Q: The target is the AlgP family protein from Pseudomonadaceae.
Target sequence: MSAKKSKKAVPTPLHLLQQLSQSLLEHLDDACTQALADAEKLLAKLEKQRGKAQDKLHGAHGKLQAAAAAGKAKAQSKARKGIDELEGLLSALEDRQAETRVYIVQLKKDAQQSLKLAQGVEKVKEAADKALDA
Starting binder sequence: MEELFRRAKERGDFSPFLDELIREFRELGFSERSIRTLERARENARSISAAGVAQTLAEIINEIGVSGLSPRQRRAYNRVGDEVFEVILN

Folding the sequences together gives this model.
Amino acid sequence: MSAKKSKKAVPTPLHLLQQLSQSLLEHLDDACTQALADAEKLLAKLEKQRGKAQDKLHGAHGKLQAAAAAGKAKAQSKARKGIDELEGLLSALEDRQAETRVYIVQLKKDAQQSLKLAQGVEKVKEAADKALDA
Amino acid sequence: MEELFRRAKERGDFSPFLDELIREFRELGFSERSIRTLERARENARSISAAGVAQTLAEIINEIGVSGLSPRQRRAYNRVGDEVFEVILN
């Protein structure tokens, strides 16, 4: 296209490249920011749930101790089952936390690589801007 | 799915919850290995505990890793896990 300098009124292939480049940069930044924010919120929620489970586990140990002191075999068995379930739940919570931390590391690496590629897109946009002003 | 899980926990039968979970995860394209893991829990739906269901979900992530899930799969997995933990802990 050998277009003269027009006042950007014409939707040319070069204007489309300029628009798409800008849109890509904005969407990429938004996507990386949102994914990290969501993962950090999940970690915070998992930590809160782990604290609740630990509190319940402490309470279950107290119930076992009381049942053992009172010689209540049925209550002892129920308390032991509750302890086993809470320990399983804690293990599941800890596994989710560990995997979420791995994911955050991978997201940060992906964001760094994407930023490098975005520098290339920014150069393309800059070249398009220059061509349109000329 | 929170209400299905709550009722399953109260009744001691996770069949309705696991059936719906398997249906949803199949539609979202979870691997056949992940589906078989859920189906094993489904076979024991009347004997498995609420914590056992939570551990079954953790097994899926341990096999795949969170980065192995699409954004839609990850959102569904996290939502279901959150609902399960809320019911068990509250």
């Amino acid at each position: 296209m050998s277009a003269k300098k027009s006042k950007k009124a014409v939707p040319t292939p070069l204007h489309l490249l300029q628009q798409l480049s800008q849109s890509l940069l904005e969407h990429l930044d938004d996507a990386c920011t949102q994914a990290l924010a969501d993962a950090e919120k999940l970690l915070a929620k998992l930590e809160k749930q782990r604290g609740k489970a630990q509190d319940k586990l402490h309470g279950a140990h107290g119930k076992l101790q009381a049942a053992a002191a009172a010689g209540k075999a049925k209550a002892q068995s129920k308390a032991r089952k509750g302890i086993d379930e809470l320990e399983g739940l804690l293990s599941a919570l800890e596994d989710r936390q560990a995997e979420t931390r791995v994911y955050i590391v991978q997201l940060k690496k992906d964001a760094q690589q994407s930023l490098k590629l975005a520098q290339g897109v920014e150069k393309v946009k800059e070249a398009a801007d220059k061509a349109l002003d000329a | 799915m929170e209400e299905l899980f709550r009722r399953a926990k109260e009744r001691g039968d996770f069949s309705p919850f696991l059936d719906e979970l398997i249906r949803e995860f199949r539609e979202l394209g979870f691997s056949e290995r992940s589906i078989r893991t859920l189906e094993r829990a489904r076979e024991n739906a009347r004997s498995i505990s609420a914590a056992g269901v939570a551990q079954t979900l953790a097994e899926i992530i341990n096999e795949i890793g969170v980065s192995g899930l699409s954004p839609r799969q990850r959102r569904a997995y996290n939502r279901v896990g959150d609902e399960v933990f809320e019911v068990i802990l509250n």
All structures here, and all effects on binding, are computed from models and have not been tested by experiment. The starting binder is the first running best. Take P16E: Pro16 sits on the binder's helix 2 and has no steady contact with the target. What does the edit do?

A: It is predicted to be helpful, so P16E is carried forward. Glu16 has no steady target contact either, and elsewhere the backbone hydrogen bond from the binder's Leu89 to the target's Lys56 is lost. The contacts don't explain the gain.

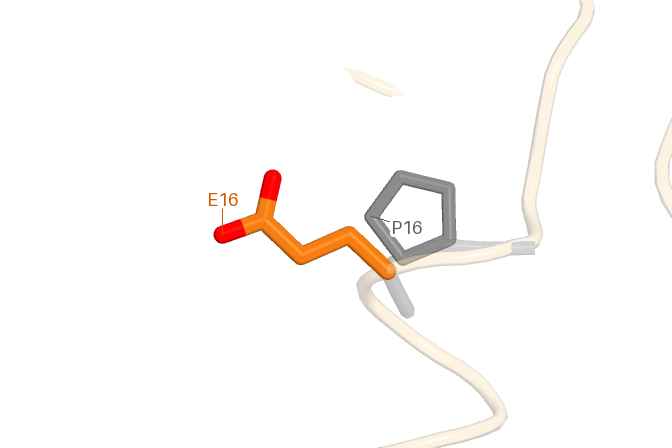
Close-up of P16E, with the old side chain in gray and the new one in orange; no target residue, which would be blue, is close enough to be drawn. In every panel, a dashed line is a polar contact in that particular model; only those that persist from model to model count as bonds in the text.

Q: Next is I61Y. Ile61, on the binder's helix 4, rests against the target's Glu99. What happens with tyrosine there?

A: Predicted affinity is far lower, and the edit is dropped. The model finds no settled placement for Tyr61, so no new contact can be relied on. A likely reason is size: the bulky ring may not fit where isoleucine did.

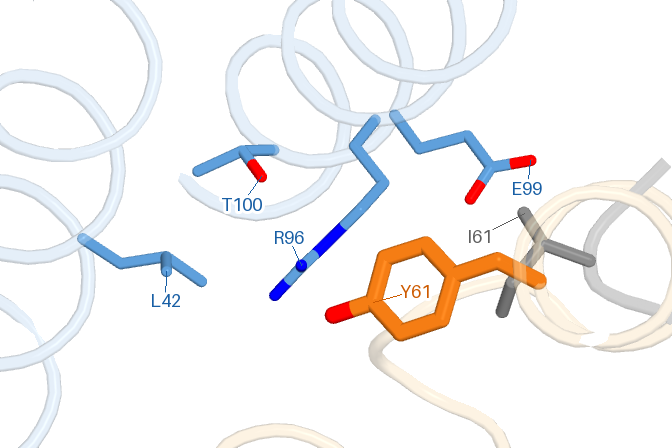
Close-up of I61Y, with the target's Leu42, Arg96, Glu99 and Thr100.

Q: And A58I? Ala58 is also on helix 4, with its small side chain against the target's Ala92.

A: This one is predicted to be very harmful, and the running best stands. Ile58 still meets Ala92 and adds Asp95 and Arg96. Meanwhile the binder's Tyr77 loses Arg96, and its Phe85 loses Leu46 and Gln49. The larger side chain probably crowds the helix and disturbs its neighbors, so more contact at one position doesn't mean a better interface.

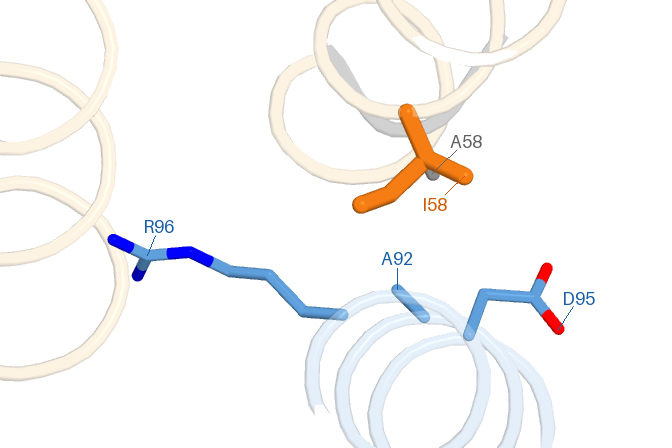
Close-up of A58I, with the target's Ala92, Asp95 and Arg96.

Q: Consider N78R, on the binder's helix 5. Asn78 touches the target's Leu42 and hydrogen-bonds to its Arg96. How does arginine compare?

A: Much worse: predicted affinity drops sharply, and Asn78 stays. Arg78 keeps Leu42 and forms a salt bridge with Glu99, but the hydrogen bond to Arg96 is gone. Three contacts also vanish elsewhere: Val66 with Tyr103, Tyr77 with Arg96, and Asp82's hydrogen bond to Gln49. One plausible cause is that a positive side chain is a poor neighbor for the target's Arg96.

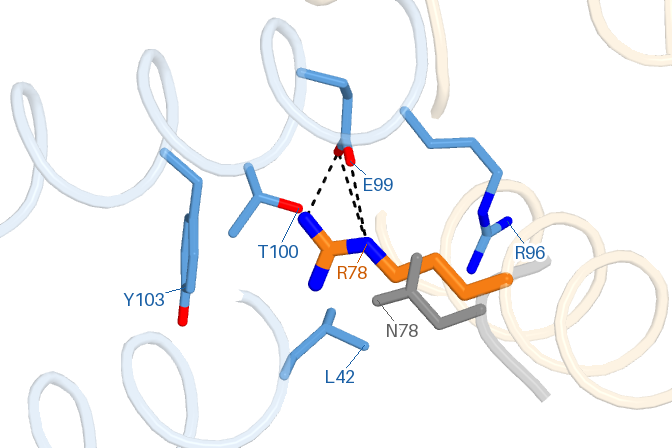
Close-up of N78R, with the target's Leu42, Arg96, Glu99, Thr100 and Tyr103.

Q: Then D82E, also on helix 5. Asp82 forms a salt bridge with the target's Lys45, lies against it, and hydrogen-bonds to Gln49.

A: The edit is predicted to be harmless, with no clear change in affinity, so it isn't adopted. Glu82 keeps the contact and salt bridge with Lys45 but loses the hydrogen bond to Gln49. The shared negative charge probably matters most here, since either acid can pair with the lysine.

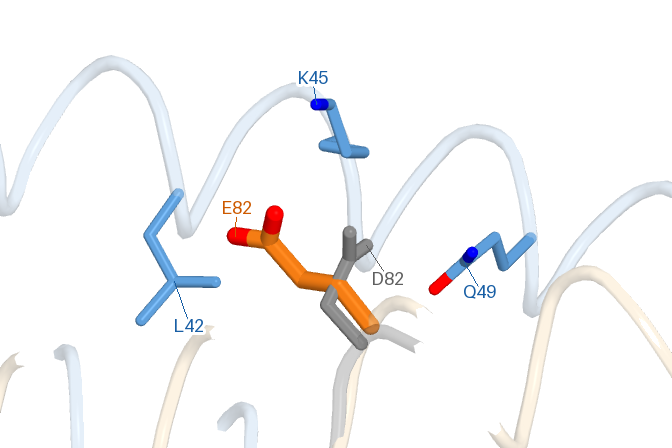
Close-up of D82E, with the target's Leu42, Lys45 and Gln49.

Q: Now a double mutant, F85Y + L89K. On helix 5, Phe85 reaches the target's Leu46, Gln49, Leu89, Ala92, Leu93 and Arg96, while the binder's Leu89 lies against the target's Gln49, Lys52, Ala53, Lys56 and Leu89. What becomes of the pair?

A: Predicted affinity falls a long way, and neither edit is kept. The whole pose shifts. Tyr85 retains only Gln49 and Leu89, and Lys89 is left with a backbone hydrogen bond to Lys56. Asp82 loses its packing against Lys45, and hydrogen bonds from Glu86 to Gln49 and from Asn90 to Lys52 disappear. Putting a lysine near the target's Lys52 and Lys56 may well repel, but the two edits came together, so the blame can't be divided.

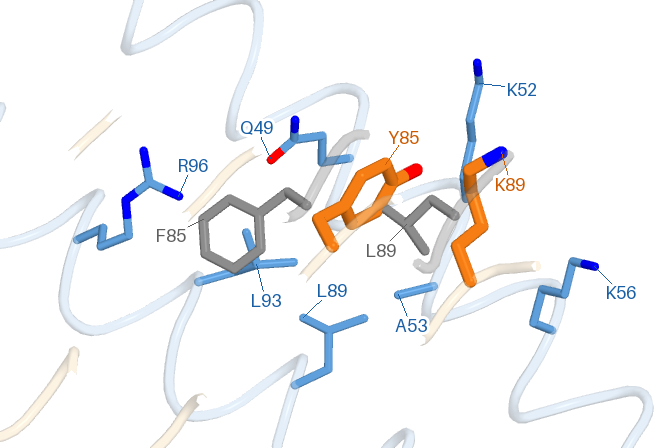
Close-up of F85Y + L89K, with the target's Gln49, Lys52, Ala53, Lys56, Leu89, Leu93 and Arg96.

Q: What about E86D? Glu86, on helix 5, touches the target's Lys45 and hydrogen-bonds to Gln49.

A: Predicted affinity is lower, so glutamate remains. Asp86 keeps the hydrogen bond to Gln49 but no longer touches Lys45, and Phe85 loses Leu46. The charge is unchanged, so the shorter side chain is the likelier problem: it seems not to reach the lysine.

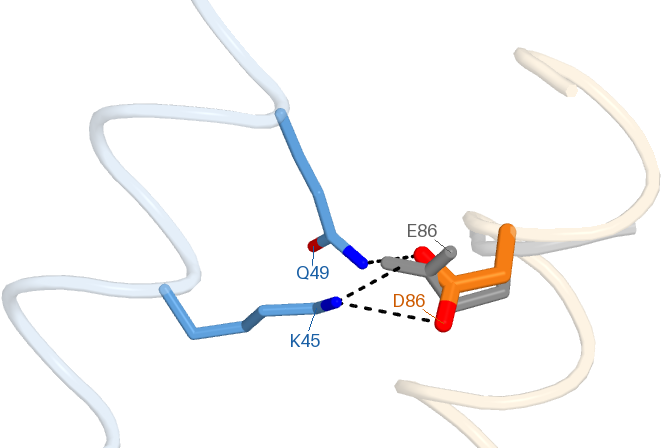
Close-up of E86D, with the target's Lys45 and Gln49.

Q: The same position again, with E86Q. This keeps the length of Glu86 but removes the charge, where the old residue touches Lys45 and hydrogen-bonds to Gln49.

A: That is predicted to be strongly harmful, and the running best is unchanged. Gln86 holds no steady contact with the target. Asp82 also loses its hydrogen bond to Gln49, and the binder's Leu89 its contact with Lys52. The likely reason is the missing negative charge, which suits a site beside a lysine.

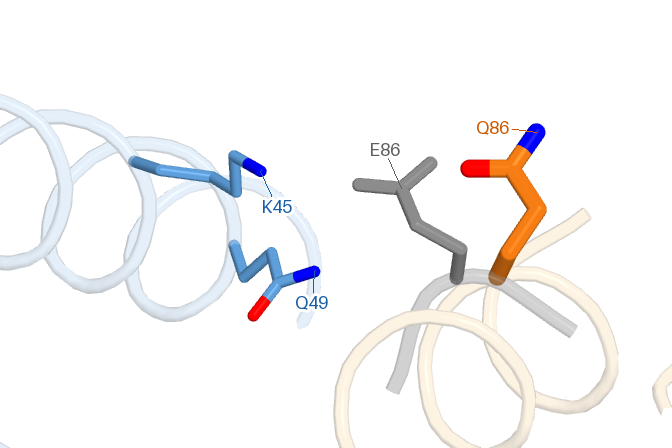
Close-up of E86Q, with the target's Lys45 and Gln49.

Q: On to A51Y. Ala51, on helix 4, sits against the target's Glu85. What does a large aromatic residue do there?

A: It lowers predicted affinity, and alanine stays. Tyr51 touches Glu85 and Leu89, and the side chain of Gln55 gains a hydrogen bond to the backbone of Gly88. Against that, Gln55 no longer packs against Gly88, Ala58 loses Ala92, and Phe85 loses Leu46. The ring's bulk probably disturbs the close fit of helix 4.

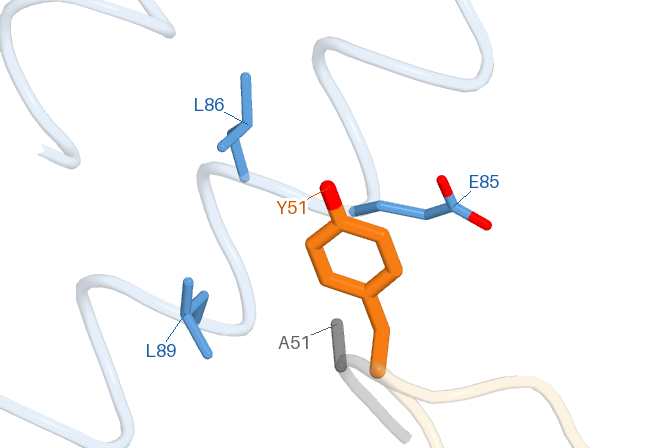
Close-up of A51Y, with the target's Glu85, Leu86 and Leu89.

Q: Next, V66L, in the loop between the binder's helices 4 and 5. Val66 lies against the target's Glu99 and Tyr103.

A: Predicted affinity is higher, and V66L joins P16E in the running best. Leu66 keeps both contacts and adds Thr100. Elsewhere, Ser49 gains a hydrogen bond to Glu85, and Ala51 gains a backbone hydrogen bond to Glu85 and a contact with Gly88. Leucine's slightly larger greasy side chain likely covers this patch better.

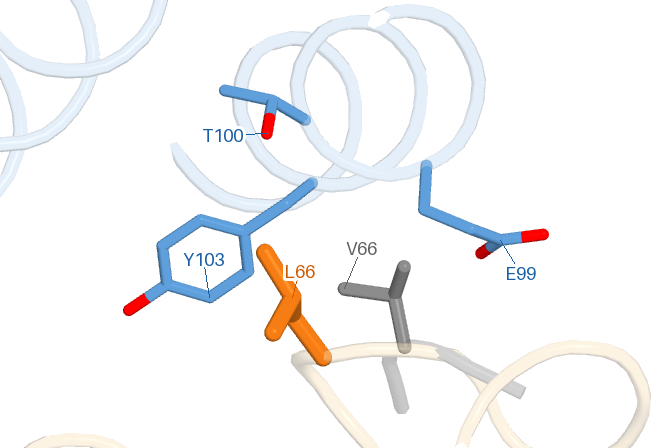
Close-up of V66L, with the target's Glu99, Thr100 and Tyr103.

Q: With those two edits in place, take the double mutant Y77I + F85T on helix 5. Tyr77 touches the target's Arg96, and Phe85 touches Leu46, Gln49, Leu89, Ala92, Leu93 and Arg96.

A: Together they are predicted to be helpful, and both are carried forward. Ile77 has no steady target contact, while Thr85 keeps Gln49, Leu89 and Leu93. Ile61 now reaches Arg96 and Asn78 touches Leu42, though Ser49 loses its hydrogen bond to Glu85 and Ala51 its contact with the target's Leu89. Contacts lost at the edited positions don't explain a gain. Smaller side chains may let the helices settle better, but that is a guess, and the edits can't be credited separately.

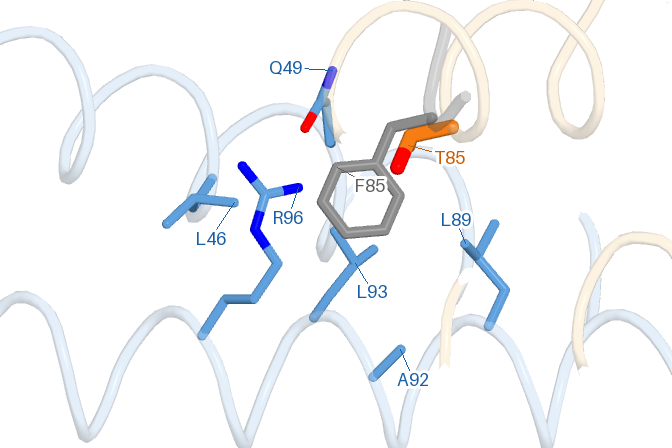
Close-up of F85T, with the target's Leu46, Gln49, Leu89, Ala92, Leu93 and Arg96.

Q: Back to position 58 with A58R. In the running best, Ala58 touches the target's Ala92 and Arg96. Does arginine suit the spot?

A: Predicted affinity is lower, so the edit is set aside. Arg58 touches Ala92 and Asp95 and makes a salt bridge with Asp95, and the binder's Lys9 gains one with Glu85. However, Gln55 loses Gly88, and Asn78 loses its hydrogen bond to Arg96. As with isoleucine, the larger side chain probably costs more in fit than its new contacts return.

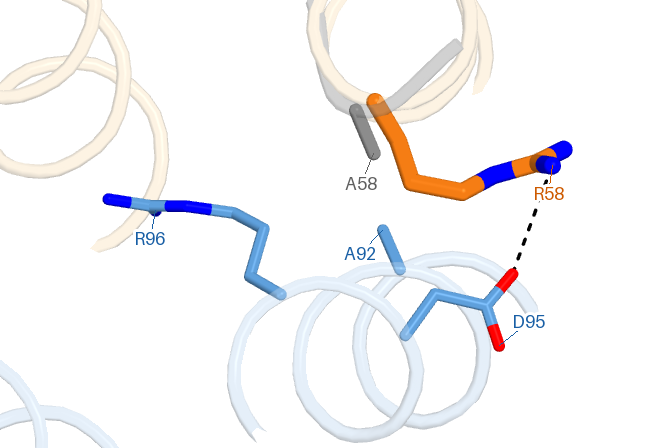
Close-up of A58R, with the target's Ala92, Asp95 and Arg96.

Q: What of A51K + G81V? Ala51 rests against the target's Glu85 and Gly88, and Gly81, on helix 5, makes only slight contact with Arg96.

A: The mutant is predicted to bind far more weakly, and the running best holds. Neither Lys51 nor Val81 has a settled placement in the model. On charge alone, lysine could pair with Glu85, but no such pairing can be relied on. Both edits add bulk, which may be the trouble, yet nothing here separates them.

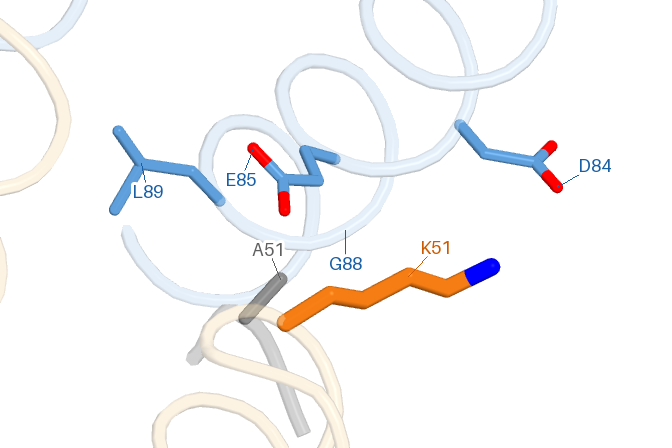
Close-up of A51K, with the target's Asp84, Glu85, Gly88 and Leu89.

Q: And N62D? Asn62, on helix 4, has only slight contact with the target's Asp95 and Glu99.

A: Little changes: the edit is predicted to be harmless and isn't adopted. Asp62 places a negative charge close to Glu99, which ought to be unfavorable. The old contact was so light that this position probably has little influence either way.

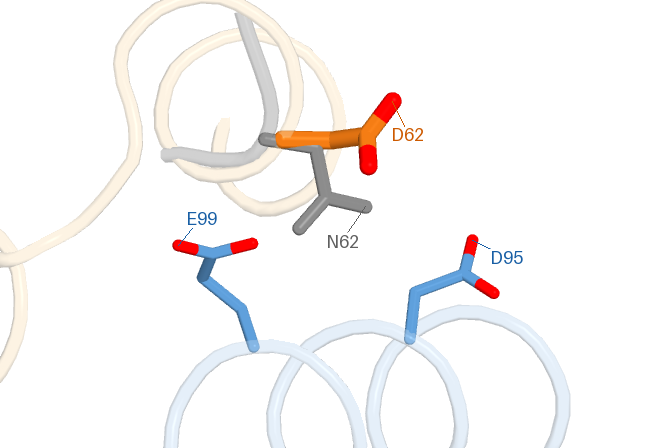
Close-up of N62D, with the target's Asp95 and Glu99.

Q: Try R74N, on helix 5. Arg74 lies against the target's Tyr103 and hydrogen-bonds to it.

A: Predicted affinity is about level with the running best, which keeps its arginine. Asn74 is shorter and only grazes Tyr103, with no hydrogen bond. The contact Arg74 makes therefore seems to add little in the predictions.

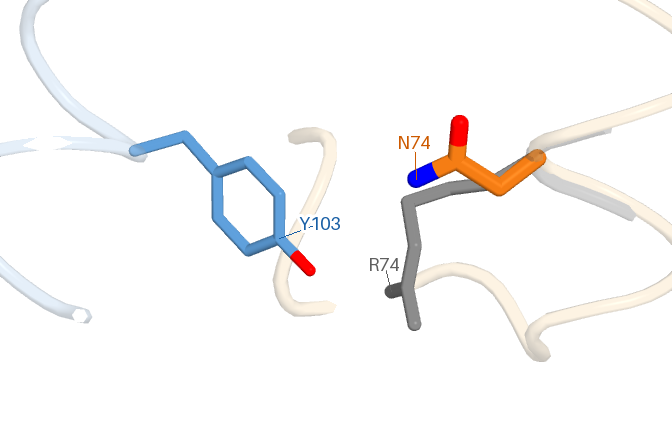
Close-up of R74N, with the target's Tyr103.

Q: Now A51E + A58Y, two edits on helix 4. Ala51 touches the target's Glu85 and Gly88; Ala58 touches Ala92 and Arg96.

A: This pair is predicted to be severely harmful, and both alanines stay. Glu51 touches Glu85 and Leu89, with its charge close to the like charge of Glu85. Tyr58 meets Ala92, Leu93 and Arg96. Repulsion at 51 and bulk at 58 could both contribute, but the mutant doesn't show how much each costs.

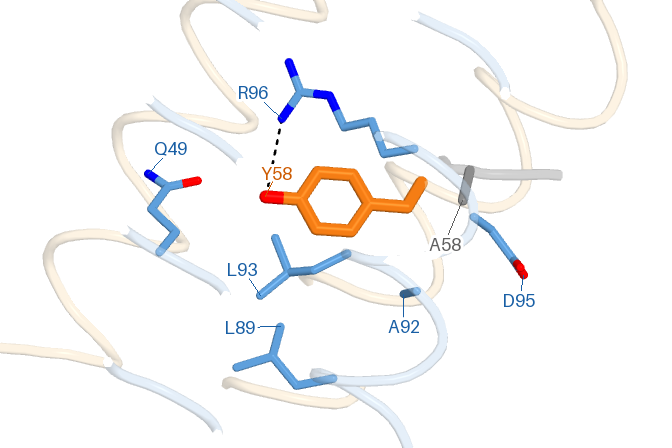
Close-up of A58Y, with the target's Gln49, Leu89, Ala92, Leu93, Asp95 and Arg96.

Q: Consider T85A. Thr85, on helix 5, lies against the target's Gln49, Leu89 and Leu93. Does trimming it further matter?

A: Not noticeably: predicted affinity is about the same, and threonine is retained. Ala85 only grazes those three residues. Lys9 gains a salt bridge with Glu85, while the binder's Leu89 loses Lys56. Threonine's hydroxyl is evidently not essential in the model.

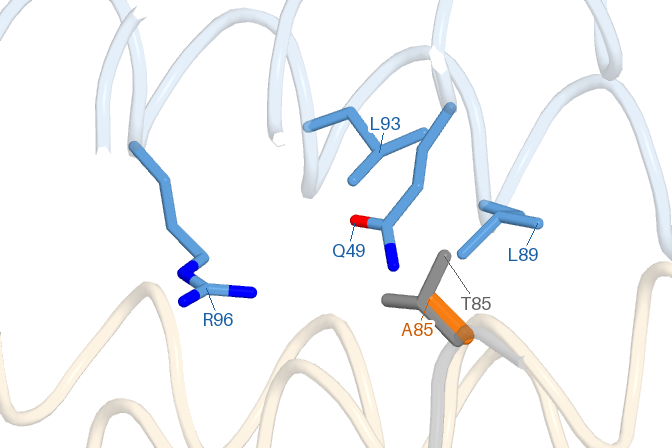
Close-up of T85A, with the target's Gln49, Leu89, Leu93 and Arg96.

Q: Then N62V + L66K. Asn62 makes light contact with the target's Asp95 and Glu99. Leu66 touches Glu99, Thr100 and Tyr103, and its backbone hydrogen-bonds to Glu99.

A: The pair is predicted to be harmless, with no clear gain, so the running best is kept. Val62 rests against Asp95, but Lys66 has no steady target contact. Arg74 gains a salt bridge with Glu99, and the backbones of Asn78 and Gly81 gain hydrogen bonds to Arg96. Lost are Ser67's contact with Tyr103 and the hydrogen bonds from Arg74 to Tyr103 and Asp82 to Gln49. The gains may offset the losses, though the effects of the two edits can't be separated.

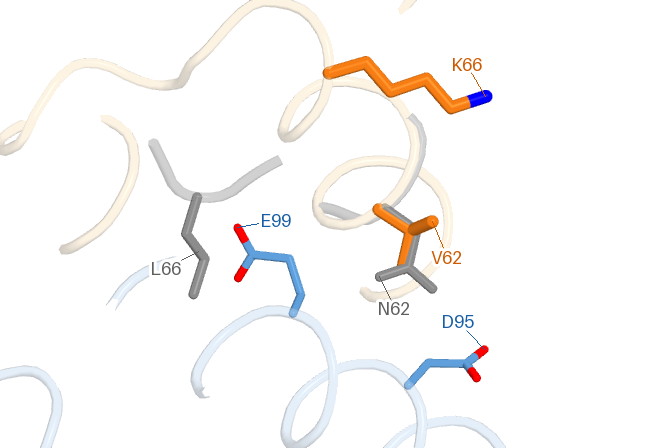
Close-up of N62V + L66K, with the old binder laid onto the new pose and the target's Asp95 and Glu99 drawn.

Q: Which design ends as the best, and how does it compare with the start?

A: It is the mutant carrying P16E + V66L + Y77I + F85T, and its predicted affinity is far higher than the starting design's.
Final binder sequence: MEELFRRAKERGDFSEFLDELIREFRELGFSERSIRTLERARENARSISAAGVAQTLAEIINEIGLSGLSPRQRRAINRVGDEVTEVILN

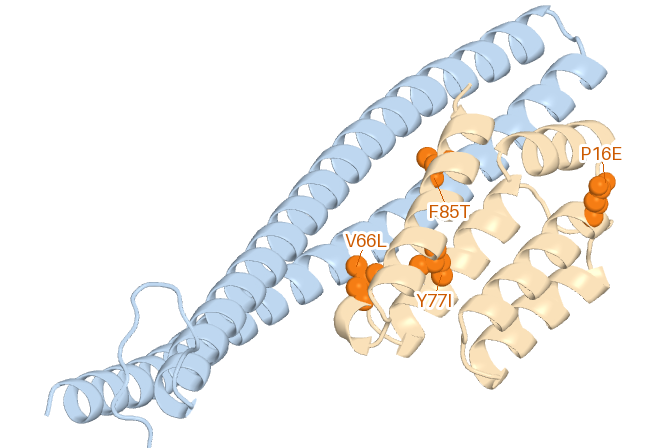
The whole final complex, with the target in pale blue, the binder in pale orange, and the side chains that differ from the start as orange spheres.

Q: What, then, does this target want from a binder?

A: The predictions favor a closely fitted helix 4 with small residues at 51 and 58, facing the target's Glu85, Gly88 and Ala92. Every larger replacement tried there scores worse, alone or in a pair, even when it gains contacts or a salt bridge. Ile61 is also best left alone, as tyrosine is predicted to be very harmful.

On helix 5, acids suit the area around the target's Lys45 and Gln49. Position 82 accepts aspartate or glutamate, while 86 favors glutamate, with both its length and its charge. Asn78 suits Arg96 better than arginine does. Leu89 sits among Gln49, Lys52, Ala53 and Lys56, and a greasy side chain looks sensible there, though lysine was tried only alongside F85Y.

Position 85 doesn't need a large aromatic: threonine and alanine come out level, but threonine arrived together with Y77I. In the loop, leucine at 66 is predicted to beat valine, yet lysine there, paired with N62V, costs nothing clear, so that preference is tentative. Positions 62 and 74 look tolerant. What to avoid is bulk on helix 4, positive charge beside Arg96, and losing the acids near Lys45.